Target, a DUF6624 domain-containing protein from Stenotrophomonas: MNEVLRVDAQNTQRLDAIMKSMGWPRISAVGRKAADAAALLALHADRNPQFQRRALELMQPLVEIKEVNPEQFAYLWDRTHVPQRFGTQGGCHGTSWVPDEVEDPAQVESRRAAMGMRPLSDYVAIASEMLCRARQ

Starting binder, a nanobody (VHH): QVQLVESGGGLVQVGGSLRLSCVVSGSVSSDTLMGWYRQAPGKRREMVADISFDGITDYAGSVKGRFTISRDNAKKTSYLQMNNVKPEDTGVYYCRLLGVSSYWGQGTQVTVSS

Modelled complex:
Amino acid sequence: MNEVLRVDAQNTQRLDAIMKSMGWPRISAVGRKAADAAALLALHADRNPQFQRRALELMQPLVEIKEVNPEQFAYLWDRTHVPQRFGTQGGCHGTSWVPDEVEDPAQVESRRAAMGMRPLSDYVAIASEMLCRARQ
Amino acid sequence: QVQLVESGGGLVQVGGSLRLSCVVSGSVSSDTLMGWYRQAPGKRREMVADISFDGITDYAGSVKGRFTISRDNAKKTSYLQMNNVKPEDTGVYYCRLLGVSSYWGQGTQVTVSS
């Protein structure tokens, strides 16, 4: 199972085969580091959106039983849905990081809190400084 | 700074054709997805088509067979060829660049008239 940690983004097909034979790599089966690495591979698989949606379907029932990192689930949801729900996708507009449109934005902070995520307002400040103001 | 500028929108008769263009200023890496979305009044923005850097495409069922997405990586441009347009194709069309970051154009209006 540590082989999932070594799979790079170009090997989404290997992770797909693991998913078909074993389901999603659960935290209890592979450890947090391996499960997070699998989620990161799925998150970066933009060339294969069907794979991303399948990964999301397998992860969704595991969130409530704490077998996937809920923050990783939230990121993958936002990668595959428009509008996003958790405010994880966006980009630099000048020196400010601006999230893409968020569904029901008055509720975004409660949705993030339910997933154990820092407030979106805090993330915007951090991302603006680190991604949009640094190292031009 | 990454900016996306759509062009080519306007009025088109039912059954007609229109070609939209989206030019990206700034860097475009080889792991980006370019896409077209549309929004009719009172409706949610929906995916129309997307295309990977390597040319792999996907389409919404409602436009499959009528619309074609393409990209010219040297010009940092995506195109949406809209053929056999229908009244339900009316809306604001937005281009998107999705990679490490997500960027949107400001949109171009397409109006299909009978």

The site combines a short target strand, Gly90 to Cys92, with a helix bearing Arg79 and several loops. The binder's CDR3 lies along the strand through Ser102 and Tyr103 and meets target Arg79 through Leu98 and Gly99. Binder Arg96, Ser102 and Trp104 converge on target Asp100, while framework Tyr37 and Trp104 cover target Val82. Salt bridges join binder Arg44 to target Glu103 and binder Asp54 to target Arg47. Numbering is sequential along each chain and follows no antibody scheme.

All structures and outcomes are computed rather than measured, and each change in binding reflects how favorably a model judges the mutant's predicted interface.

D31N, in CDR1, performs on a par with the starting design in silico and is not kept. Binder Asp31 only grazes target Asp46, and the asparagine grazes both Asp46 and Arg47. Removing a negative charge near a target acid could ease repulsion, but this contact is probably too marginal to matter.

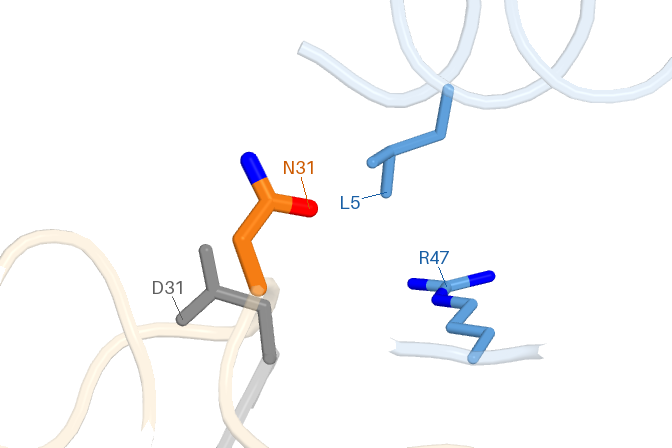
D31N near target Leu5 and Arg47, with the old side chain in gray, the new one in orange and target residues in blue. Here and below, any dashes link polar atoms that lie close in one sampled model; a bond that most other predictions lack is treated as absent in the text.

L98R, in CDR3, outperforms the starting design in silico by a wide margin and becomes the current lead. The leucine simply rests against target Arg79. The arginine keeps that packing, forms a salt bridge with target Asp46, and hydrogen-bonds to target Gln52 and the backbone of Arg79. Its aliphatic stem seems to do the leucine's job, while its guanidinium group reaches polar partners that a hydrocarbon cannot satisfy.

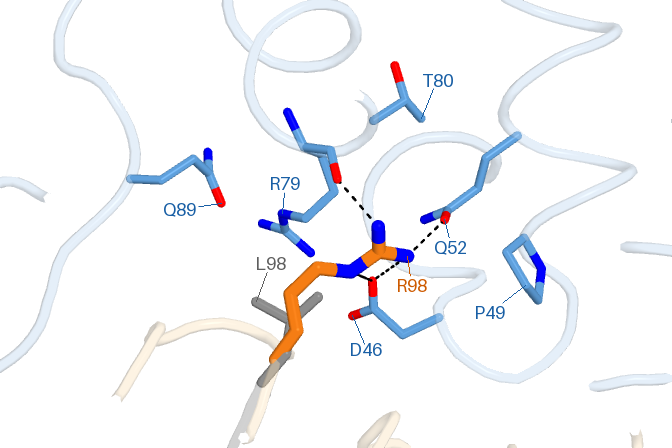
L98R among target Asp46, Pro49, Gln52, Arg79, Thr80 and Gln89.

With D31Y, the mutant runs level with the current lead in silico, so Asp31 stays. The aspartate brushes target Asp46 and Arg47, whereas the tyrosine finds no consistent partner. Elsewhere, binder Arg45 settles against target Val82 and binder Asp58 against target Gln50, without a net predicted benefit.

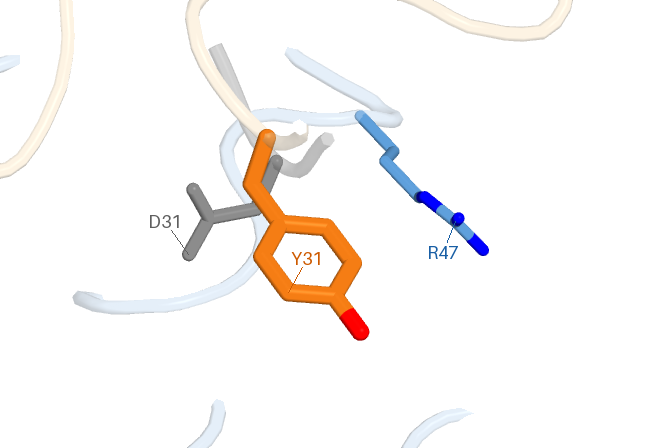
D31Y beside target Arg47.

The mutant combining D50V, D54Y and D58N in CDR2 with S102R in CDR3 severely underperforms the current lead in silico and is dropped. In the lead, binder Asp50 skims target Pro49, and binder Asp54 and Asp58 form salt bridges with target Arg47 and Arg53, respectively. Binder Ser102 fits against target Gly90, pairs with its backbone and hydrogen-bonds to target Asp100. The mutant cannot be placed reliably on the target, so its contacts are unknown. Removing the acids that face target arginines and crowding the strand with a long side chain are both plausible causes, but no single substitution can be blamed.

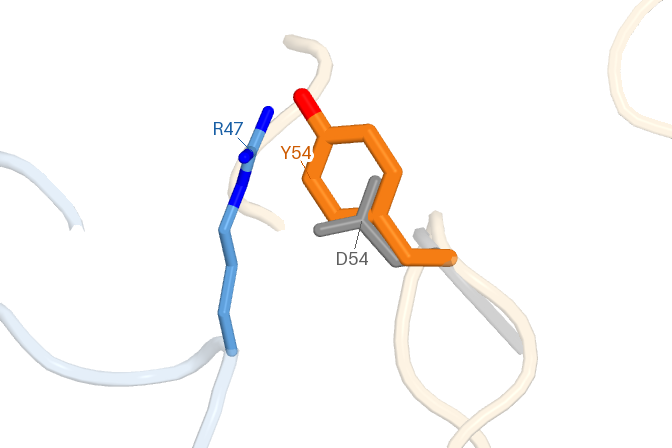
D54Y near target Arg47, with the mutant laid onto the earlier design's pose.

S101L, in CDR3, outperforms the current lead in silico and is carried forward alongside L98R. The serine hardly reaches target Gly90 and Gly91, but the leucine nestles against target Gly91, Cys92 and Leu131. Neighboring binder Ser102 also gains a main-chain hydrogen bond with target Gly91. Glycine leaves the strand's surface open, and a nonpolar side chain probably fills the space toward Leu131 while steadying the backbone pairing.

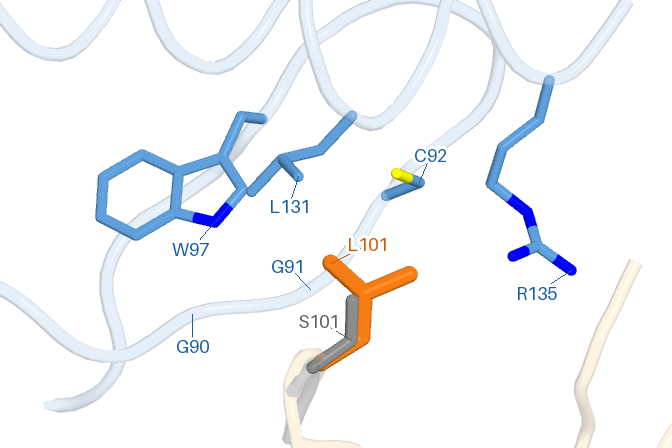
S101L with target Gly90, Gly91, Cys92, Trp97, Leu131 and Arg135.

F53W, in CDR2, makes no appreciable difference in silico, and the current lead stands. The phenylalanine has only glancing contact with target Arg47, and the tryptophan holds no lasting contact with the target. Aromatic rings can stack on arginine, but this position does not appear to present the larger ring for it.

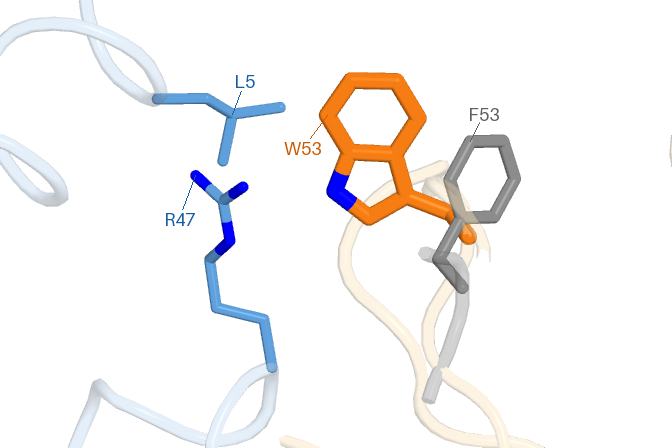
F53W near target Leu5 and Arg47.

Together, D31N, F53D, T57Y and G99Q underperform the current lead in silico by a large margin, and none is kept. Target Arg47 gains a hydrogen bond and packing from binder Asn31 and a salt bridge from binder Asp53, where the old residues only brushed it. Binder Tyr57, like the threonine, scarcely meets target Gln50. In CDR3, however, Gln99 loses the backbone hydrogen bond that glycine makes to target Arg79. Binder Ser102 loses its pairing with target Gly91, and binder Tyr103 loses its hydrogen bond and packing with target Cys92. The loosened CDR3 probably outweighs the gains at Arg47. G99Q is a natural suspect, although this mutant does not isolate it.

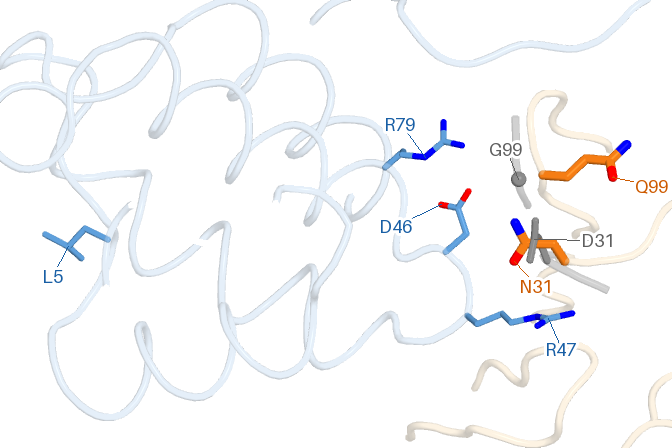
D31N and G99Q with target Leu5, Asp46, Arg47 and Arg79.

L33P, in CDR1, underperforms the current lead in silico and is set aside. The leucine lies against target Pro49, while the proline contacts target Asp46 instead. Binder Arg98 gains a hydrogen bond to the backbone of that aspartate, and binder Gly99 loses its bond to target Arg79. The cost may come from giving up the nonpolar contact with Pro49, or from proline's constraint on the backbone.

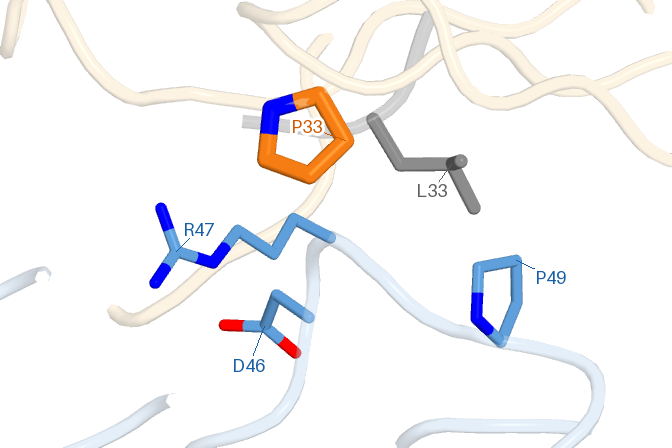
L33P with target Asp46, Arg47 and Pro49.

D31Y, now made on the lead that carries Leu101, ties with it in silico and is not adopted. The aspartate's faint contacts with target Leu5, Asp46 and Arg47 give way to a tyrosine with no stable hold. Binder Gly99 also loses its hydrogen bond to target Arg79, which suggests that this bond alone is not decisive.

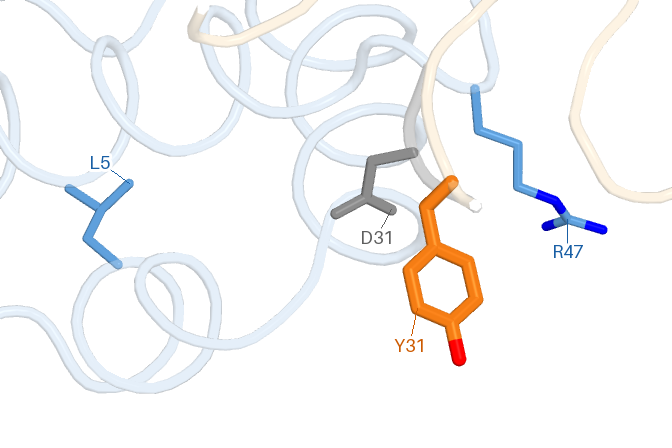
D31Y near target Leu5 and Arg47.

The L33I mutant underperforms the current lead in silico, so Leu33 remains. Isoleucine preserves the packing against target Pro49 and adds contact with target Asp46, so no lost contact explains the result. Both replacements tried here press on Asp46 and change the shape close to the backbone. Either feature might be unfavorable beside the acid that pairs with binder Arg98.

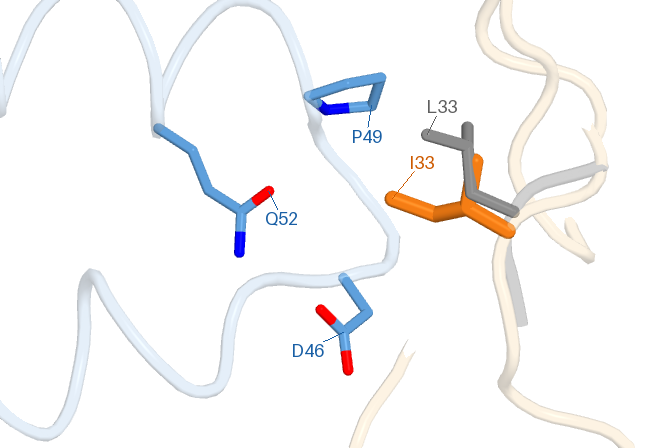
L33I with target Asp46, Pro49 and Gln52.

The reversion R98L greatly underperforms the current lead in silico, and Arg98 is retained. Leucine still leans on target Arg79 but gives up the salt bridge to target Asp46 and the hydrogen bonds to target Gln52 and the Arg79 backbone. It also removes a positive charge close to Arg79, yet the polar network appears to be worth much more than any relief from repulsion.

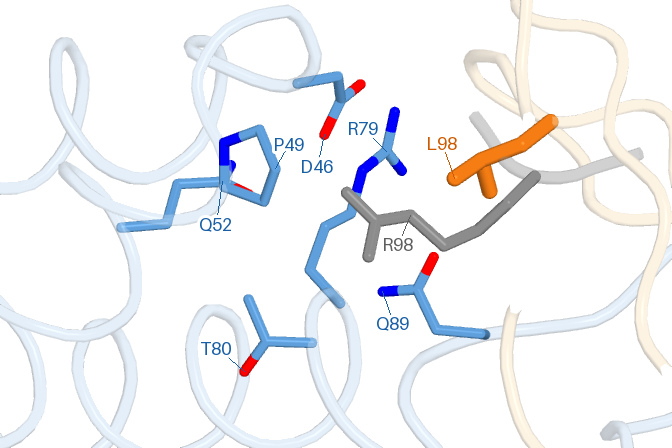
R98L among target Asp46, Pro49, Gln52, Arg79, Thr80 and Gln89.

V100I, in CDR3, roughly matches the current lead in silico and does not replace it. The valine sits loosely near target Asp46, Arg79, Gly90 and Leu131, and isoleucine adds only a light touch on target His44. The extra carbon apparently fills no pocket.

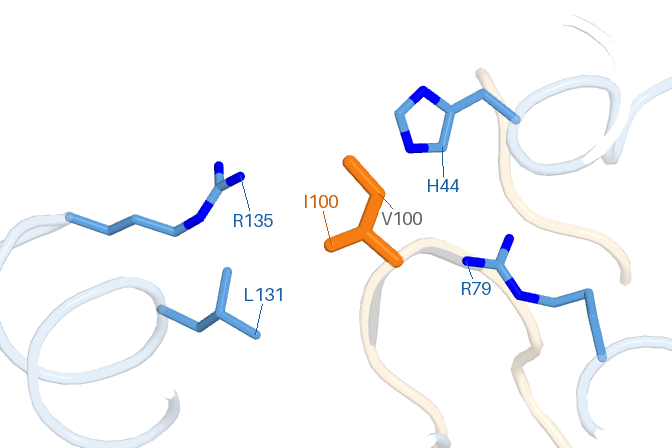
V100I with target His44, Arg79, Leu131 and Arg135.

With G99K, also in CDR3, the mutant heavily underperforms the current lead in silico and is discarded. The backbone hydrogen bond to target Arg79 survives, but binder Leu33 comes off target Pro49 and binder Arg98 loses its hydrogen bond to target Gln52. A side chain here seems to displace the surrounding interface, perhaps because the loop needs glycine's small size or backbone freedom. Lysine's charge near Arg79 may add to the cost.

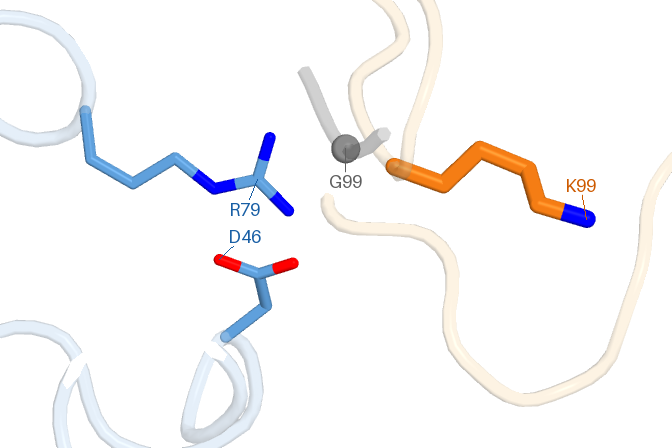
G99K near target Asp46 and Arg79.

Combining D31V and L33V in CDR1 with G99A and L101F in CDR3 gives a mutant that underperforms the current lead sharply in silico and is not carried on. Its position on the target is too uncertain to read contacts from. Binder Asp31 has little contact to lose, but the other substitutions alter Leu33 on target Pro49, Gly99 at target Arg79, and Leu101 against target Gly91, Cys92 and Leu131. The result fits the sensitivity already seen at binder positions 33 and 99, and leaves open whether Phe101 would be tolerated alone.

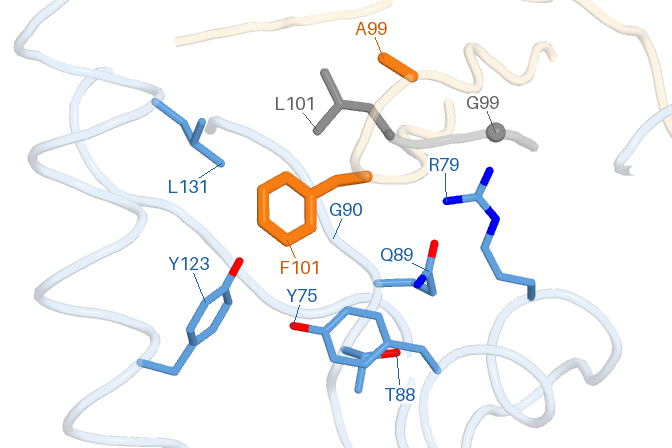
L101F and G99A with target Tyr75, Arg79, Thr88, Gln89, Gly90, Tyr123 and Leu131.

S52L, in CDR2, underperforms the current lead in silico, and the serine stays. Binder Ser52 sits against target Arg47 and hydrogen-bonds to its backbone. Leucine contacts target Asp46 and Arg47 but has no hydroxyl for that bond. Binder Asp58 now meets target Pro49 while binder Leu33 leaves it, and binder Arg98 loses its bond to target Gln52. The added bulk probably shifts neighbors that were already well placed.

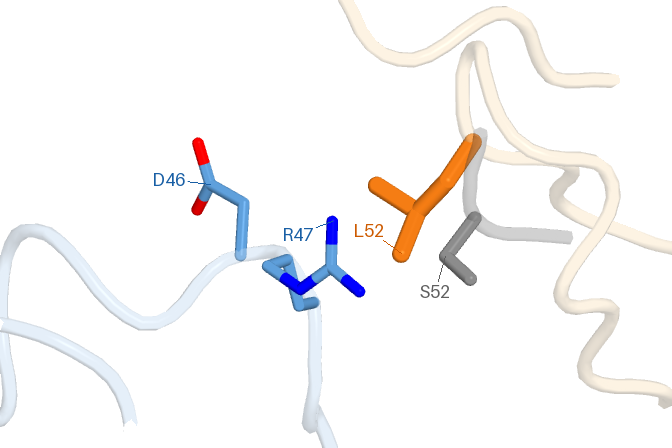
S52L beside target Asp46 and Arg47.

Together, S30R, D31Y, D58T and V100I outperform the current lead in silico, and all are kept. Binder Ser30 grazes target Leu5 and Arg47, while Arg30 has no settled contact. Binder Tyr31 now lies against those same target residues, which the aspartate only skimmed. In CDR2, position 58 trades a salt bridge with target Arg53 for a hydrogen bond to target Gln50. Binder Ile100 remains as loosely engaged as the valine. A tyrosine ring suits a surface of leucine and arginine, but D31Y and V100I are each neutral alone. The gain may therefore come from S30R, D58T or cooperation within the group.

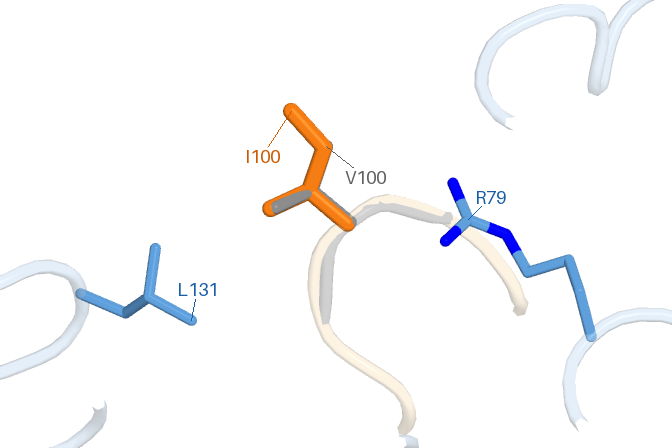
V100I near target Arg79 and Leu131.

The best design overall carries S30R, D31Y, D58T, L98R, V100I and S101L. It far outperforms the starting nanobody in silico, and its interface is predicted with confidence.

Its sequence: QVQLVESGGGLVQVGGSLRLSCVVSGSVSRYTLMGWYRQAPGKRREMVADISFDGITTYAGSVKGRFTISRDNAKKTSYLQMNNVKPEDTGVYYCRLRGILSYWGQGTQVTVSS

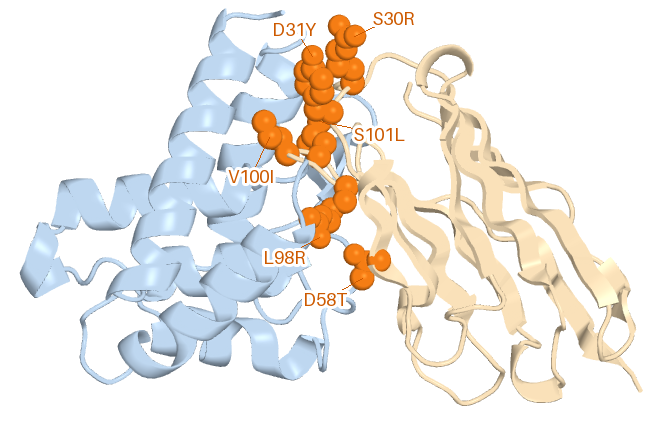
The whole final complex, with the target in pale blue, the binder in pale orange and the side chains that differ from the start as orange spheres.

Against this target, the predictions favor a binder anchored by CDR3. The clearest preference is for arginine at position 98, linking target Asp46, Gln52 and Arg79. Glycine is favored at 99, and leucine at 101 supplies a nonpolar side chain for target Gly91, Cys92 and Leu131. Every lead also keeps binder Ser102 and Tyr103 along the target strand, Arg96 and Trp104 at target Asp100, Tyr37 on target Val82 and Arg44 opposite target Glu103, though none of these is tested alone.

Around target Arg47 and Pro49, the predictions favor binder Leu33 and a small hydrogen-bonding Ser52, with acidic Asp54 retained. Binder Tyr31 and Thr58 are supported only as part of their group, and single substitutions at the lightly engaged positions 31, 53 and 100 change little. The predictions argue against losing Arg98, adding a side chain at 99, placing proline or isoleucine at 33, putting nonpolar bulk at 52, or stripping the CDR2 acids while enlarging Ser102. Extra contacts with target Arg47 are not expected to make up for a CDR3 that loosens from the strand.